The target is YlxQ, a putative ribosomal protein from Bacillota. Its site is a largely hydrophobic patch of beta strands, bordered by helices and loops that carry several charged side chains.

Target sequence: MIGLAIKAGAAATGTAGCITKIKNNRIMLVFMADDCSKNTREKILSAVKNKNIEISEMFSKEQLGSIIGKEEISVIGISDKNFAKGISDKITEEN

The starting design is a helical minibinder of 87 residues: QSFSSSASDRLRFLIRFLKAFKKLRKKEKKMSKKKRRLLEKFASLLLRFIAAFLEFDDEDDEHIQRRLEEIQEEIEEVIRELERESD

Modelled complex:
Amino acid sequence: MIGLAIKAGAAATGTAGCITKIKNNRIMLVFMADDCSKNTREKILSAVKNKNIEISEMFSKEQLGSIIGKEEISVIGISDKNFAKGISDKITEEN
Amino acid sequence: QSFSSSASDRLRFLIRFLKAFKKLRKKEKKMSKKKRRLLEKFASLLLRFIAAFLEFDDEDDEHIQRRLEEIQEEIEEVIRELERESD
């Protein structure tokens, strides 16, 4: 199997890391494992409340782990790289 | 067949595909063997798309962009097949 390179700037992994980026409005999509703990689920749902963030629960911890080269992971947050870069350099967007 | 190179456009496609999967999966009261296989293929392709998406940078990487386009075409074909099975 070919190993996949994961860019740290495009994703946040793990519950705490994702919540930090969700609070900073850096996340557009969250994968939350369908078999994560109730505590993890509650933390993520609370963090995304009243934000324009898509949540997907279609994958298991093992499936999400495979994306980042780990045995398992409960949460992966996906950012728009241009959105994050635009905040640091310039904030004006017409779309 | 120009695939957008914008990371924002690729994320929009990913979200659209995730929503399509959710809708097609929910319509099952009794799932045919063919529909089950197509949904499994759809999920597998989505995993591959997400992995390639996370590897792809804002810098224009032609190899990764072609890979994403190939996976997207496969996903769209599976969606069309699933829609035929739901009718």

All structures and binding changes here are computational predictions, not observations. Initially, binder helix 1 lies across target Met28, Leu29 and Phe31, while helix 2 covers target Phe59, Ile67 and Ile78. Each mutant is made from the best design so far, which I call the baseline.

The first mutant combines L18I, K19V, L46F and D58E, and it ranks worse. In binder helix 1, Ile18 keeps leucine's partners, but Val19 loses the salt bridge that lysine makes to target Glu54. Binder Phe46 reaches beyond target Met58 to Phe31 and Phe59, binder Glu58 makes no lasting contact, and the pose shifts. The lost charge pair may outweigh the added packing, though no swap is isolated. The start remains the baseline.

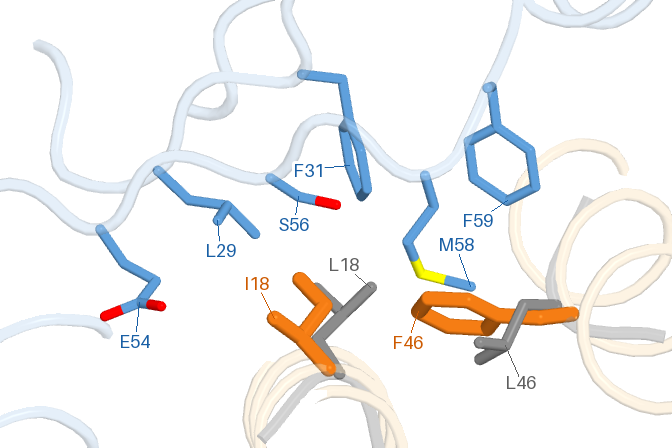
L18I and L46F near target Leu29, Phe31, Met58 and Phe59, with the old binder overlaid on the new pose, old side chains gray, new ones orange and target residues blue. These views use one predicted model apiece and draw its polar contacts as dashes; the discussion ignores those that don't recur across predictions.

F53Y, in helix 2, is predicted to strengthen binding. Phenylalanine rests against target Ile78. Tyrosine keeps that contact, adds packing and a backbone hydrogen bond with target Lys81, and hydrogen bonds to the backbone of target Ser79. Its hydroxyl probably suits this boundary between a hydrophobic strand and a polar loop. Elsewhere, binder Lys22 gains a hydrogen bond to the backbone of target Ile55. Tyr53 is carried forward.

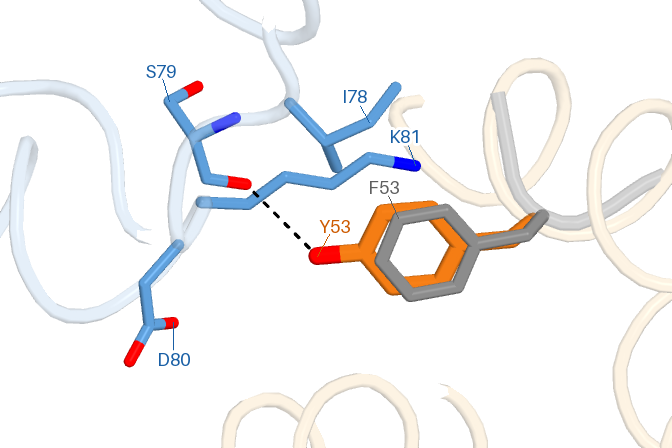
F53Y beside target Ile78, Ser79, Asp80 and Lys81.

With F21M, the design is inferior by the score, so Phe21 stays in helix 1. Both side chains touch target Met58, and binder Leu18 now does too, so the contacts don't explain the drop. A rigid ring may simply hold Met58 better than a flexible chain does.

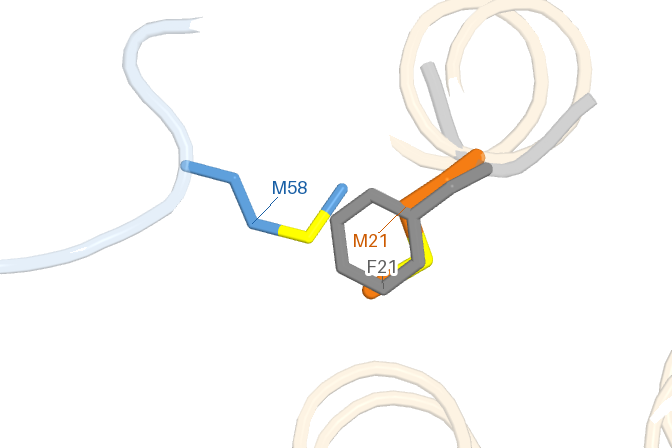
F21M next to target Met58.

R67K ranks about the same, and the baseline is unchanged. Neither arginine nor lysine at this helix 3 position has a lasting contact with the target.

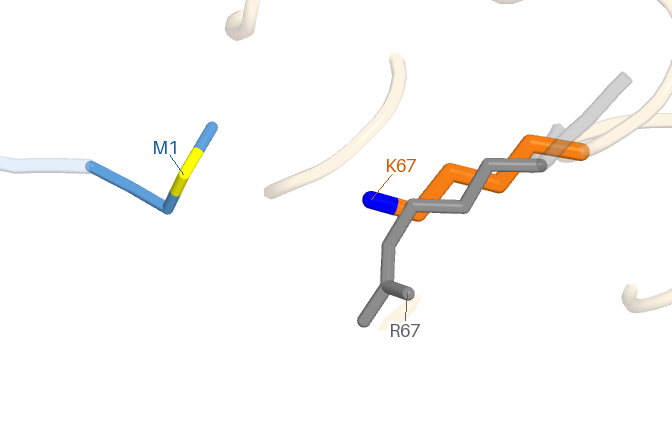
R67K, shown with target Met1.

I50K is predicted to weaken binding greatly and is dropped. Binder Ile50, in helix 2, sits against target Phe31, Phe59 and Ile67, whereas the lysine mutant cannot be placed reliably on the target. The likely problem is burying a long, charged side chain among hydrophobic groups that cannot replace the water it gives up.

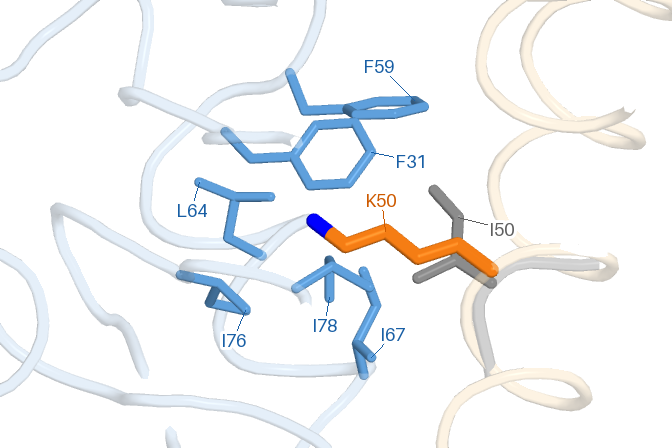
I50K overlaid on the earlier design's pose, among target Phe31, Phe59, Ile67 and Ile78.

R67H leaves the score essentially unchanged and is not kept. Histidine, like arginine, has no steady partner on the target, which suggests this position matters little to the interface.

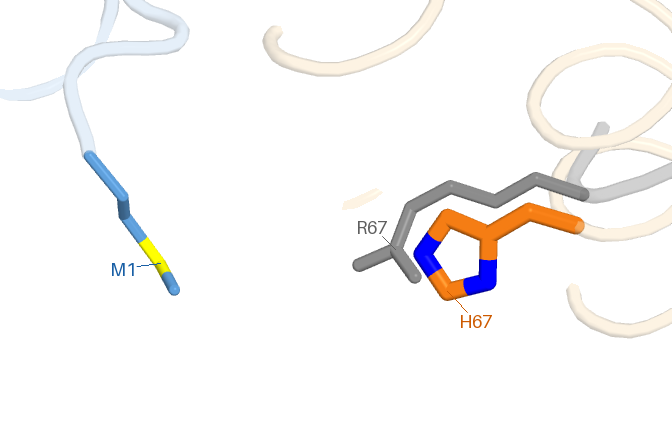
R67H, shown with target Met1.

Together, D9E, L11I and I15V rank worse, and none is retained. In helix 1, position 9 stays out of contact and Val15 still meets target Leu29 and Glu54. Binder Ile11 keeps target Met28 and Asp80 but trades Leu29 for Ile78, and binder Lys22 loses its hydrogen bond to target Ile55. Changed branching and a shorter side chain may seat the helix less snugly.

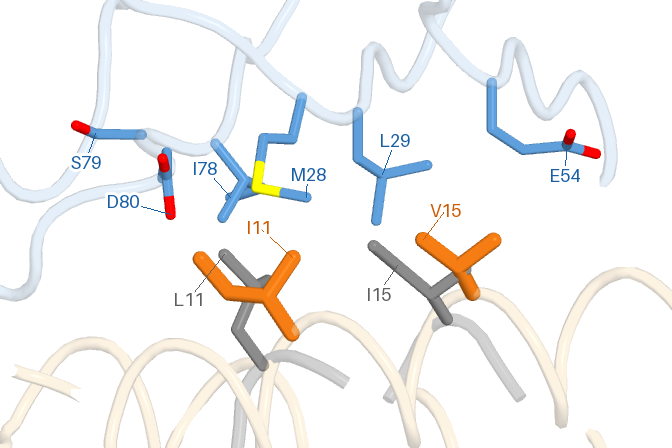
L11I and I15V near target Met28, Leu29, Glu54, Ile78 and Asp80.

F3Y makes no appreciable difference to predicted binding, so the baseline stands. The residue lies in the binder's N-terminal loop, where neither ring settles against the target.

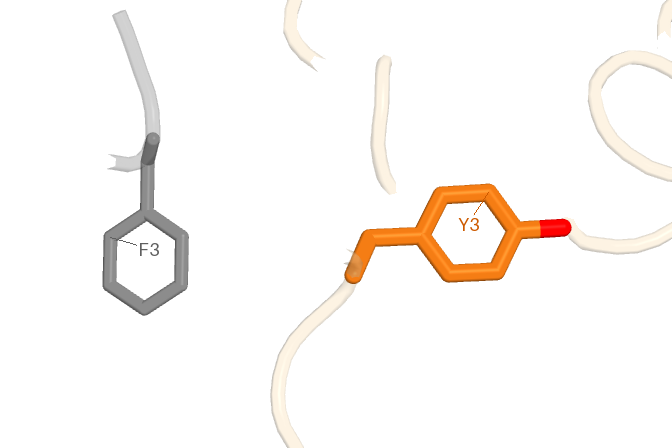
F3Y with the old binder overlaid on the new pose and no target residue near enough to draw.

The mutant carrying F21V, I50Y and D57Q ranks far worse and is discarded. In the baseline, binder Phe21 touches target Met58, binder Ile50 meets the cluster around target Phe31, and binder Asp57 lies against target Lys81. The mutant has no trustworthy pose to compare. Crowding by tyrosine at position 50 is plausible, but so is a cost from losing the ring at 21 or the charge at 57.

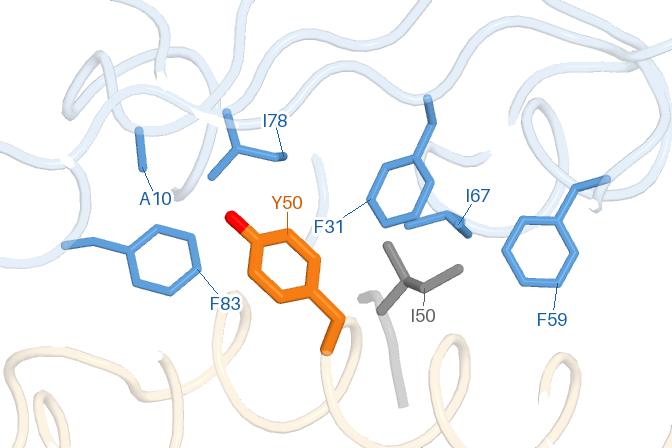
I50Y among target Phe31, Phe59, Ile67, Ile78 and Phe83.

Combining S8A, D9E, A43K and I50T gives a design that is superior by the score. Binder Ala8 gives up serine's hydrogen bond to target Asp80, and Glu9 remains off the interface. In helix 2, Lys43 packs against target Met58, which alanine only grazes, while Thr50 keeps target Phe31 and Ile67 but loses Phe59. Binder Ile15 also gains target Met28, and binder Leu18 gains target Met58.

Threonine is compact and beta-branched like isoleucine, which may be why it is tolerated despite its hydroxyl. No single swap can take the credit, and all four enter the baseline.

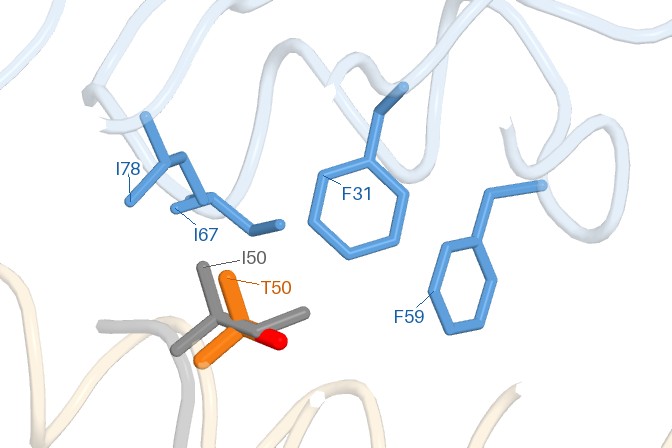
I50T with target Phe31, Phe59, Ile67 and Ile78.

K26R, F56M and D87N together rank better, and all are carried forward. Binder positions 26 and 87 have no persistent target contact before or after. Loop residue 56 keeps its backbone hydrogen bond to target Lys81 with either side chain. The contacts leave this gain unexplained.

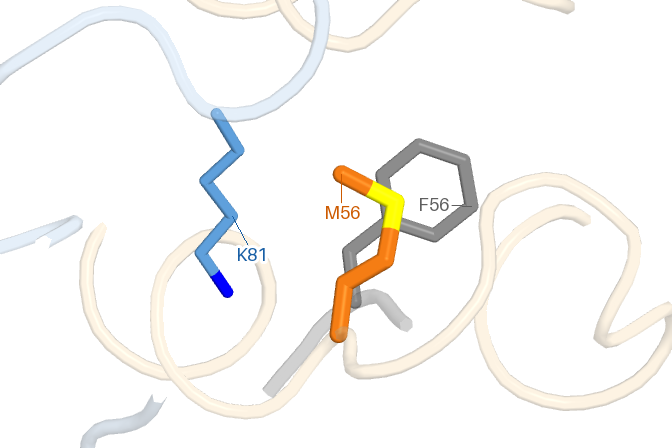
F56M beside target Lys81.

A mutant with L11E, L47R, A51I and E55K is predicted to weaken binding and is set aside. Binder Leu11 by now rests on target Met28, Ile78 and Asp80. Glutamate instead contacts target Lys81 and puts a negative charge close to Asp80. In helix 2, Arg47 leaves target Gln63 and Ile67 and hydrogen bonds to the backbone of Met58, while binder Ile51 and Lys55 both pick up target Ile67. The pose shifts, and helix 1 loses packing on target Glu54 and Met58. Charge repulsion and poorer hydrophobic cover are reasonable suspects.

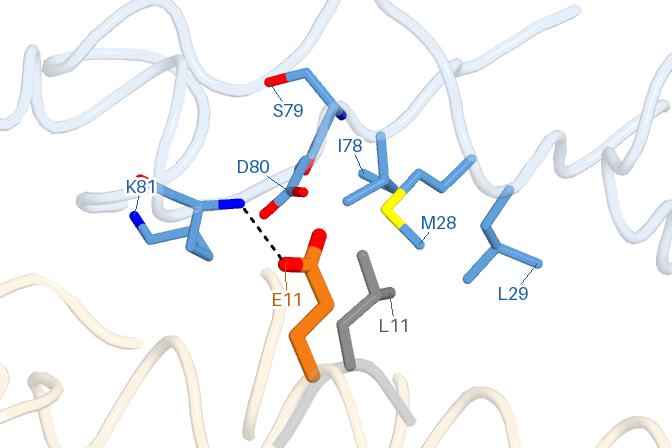
L11E near target Met28, Ile78, Asp80 and Lys81.

L11F, Y53S, M56E and E59N make a design that is far inferior by the score, so the baseline holds. Binder Phe11 keeps leucine's partners and adds target Leu29. However, binder Ser53 loses all of tyrosine's contacts with target Ile78, Ser79 and Lys81. In the following binder loop, Glu56 lacks the backbone bond to target Lys81, and Asn59 loses a marginal contact with target Asn82. Releasing this edge of the site probably costs more than the new contacts elsewhere return.

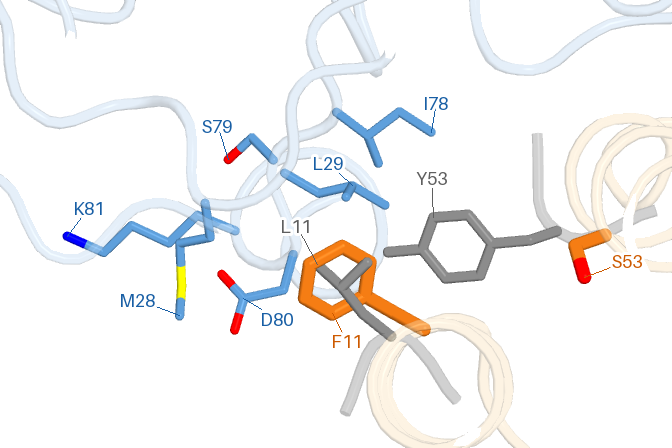
L11F and Y53S with target Met28, Leu29, Ile78, Ser79 and Lys81.

The set I15R, L46M, M56D and D58W ranks worse and is not adopted. Binder Ile15 lies against target Met28, Leu29 and Glu54, and arginine replaces that packing with hydrogen bonds to target Asn52 and the Met28 backbone. Binder Met46 and Asp56 preserve the earlier contacts, and Trp58 leans on target Lys85, but binder Leu11 loses target Ile78. Hydrogen bonds that compete with water may be a poor exchange for nonpolar packing.

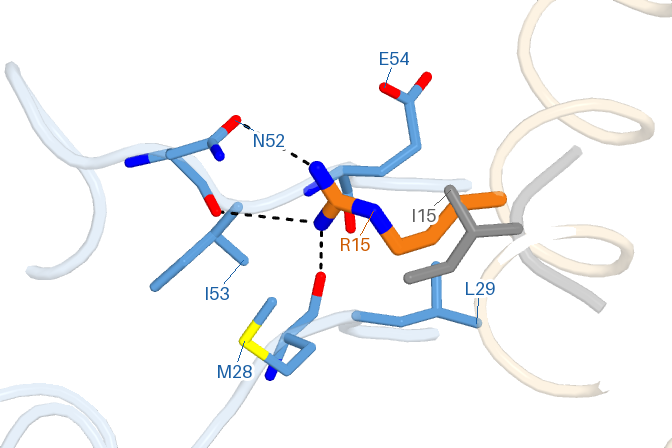
I15R near target Met28, Leu29, Asn52 and Glu54.

Swapping in L11Q, I15H, K19H and L47V is predicted to weaken binding sharply, and the baseline stays. Binder Gln11 moves to target Phe83, and binder His15 hydrogen bonds to target Glu54 but leaves Met28 and Leu29. Binder His19 loses target Glu54, and the shorter Val47 no longer reaches target Ile67. The pose changes, and the baseline's salt bridge from binder Lys22 to target Glu54 disappears. Polar residues at 11 and 15 again seem ill suited to the hydrophobic strands, although neither is tested alone.

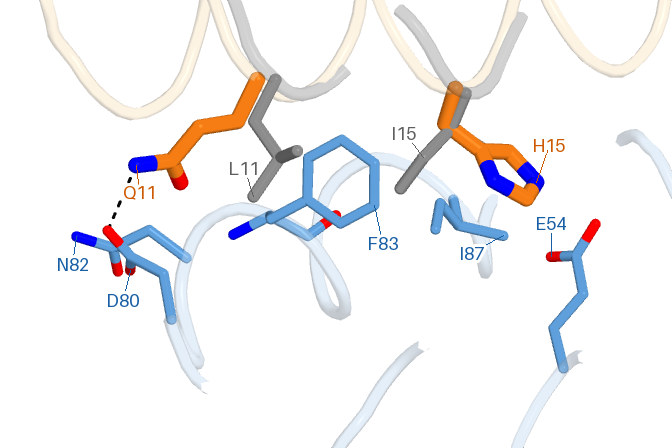
L11Q and I15H near target Glu54, Asp80 and Phe83, with the old binder overlaid on the new pose.

With A7P, F21M, L46V and E55A, the design ranks about level with the baseline and does not replace it. Binder Pro7 adds target Asn82 to alanine's contact with Lys81, binder Met21 still touches target Met58, and binder position 55 stays clear of the target. Binder Val46 moves from target Met58 to Phe31 and Phe59, while binder Phe42 and Lys43 make new contacts with that Met58 and Phe59 loop. These additions may offset the penalty that F21M shows alone.

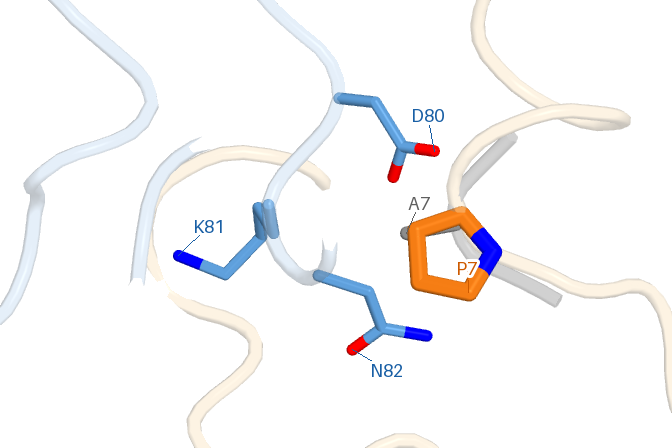
A7P beside target Asp80, Lys81 and Asn82.

The best design overall carries S8A, D9E, K26R, A43K, I50T, F53Y, F56M and D87N. It ranks far better than the start, and its interface is predicted with confidence.

Final sequence: QSFSSSAAERLRFLIRFLKAFKKLRRKEKKMSKKKRRLLEKFKSLLLRFTAAYLEMDDEDDEHIQRRLEEIQEEIEEVIRELERESN

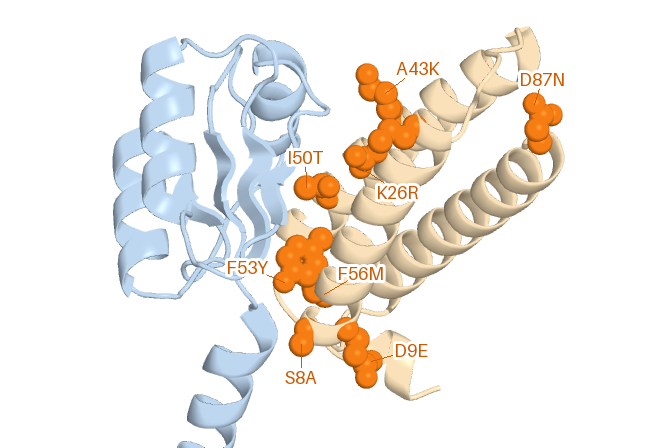
The whole final complex, with the target pale blue, the binder pale orange and side chains that differ from the start as orange spheres.

For this target, the predictions favor a hydrophobic stripe on binder helix 1. Leu11, Leu14, Ile15 and Leu18 cover target Met28, Leu29 and Phe31, and a phenylalanine at binder position 21 meets target Met58. Alongside them, binder Lys19 and Lys22 place positive charge near target Glu54.

On helix 2, the favored arrangement has Lys43 and Leu46 against target Met58, Leu47 across target Phe59 and Ile67, and Leu54 on target Ile78. Binder position 50 suits a compact residue, isoleucine or threonine. Tyrosine at 53 is the one gain isolated to a single swap, and it joins the backbone of binder residue 56 in holding the target loop from Ser79 to Lys81. Nearby, binder Asp57 pairs with target Lys7.

The predictions disfavor lysine at binder position 50. On the less direct evidence of combined swaps, they also argue against a bulky ring there, polar or charged residues at 11 and 15, and a small side chain at 53. The swaps tried at positions 3 and 67, off the interface, offer no predicted benefit.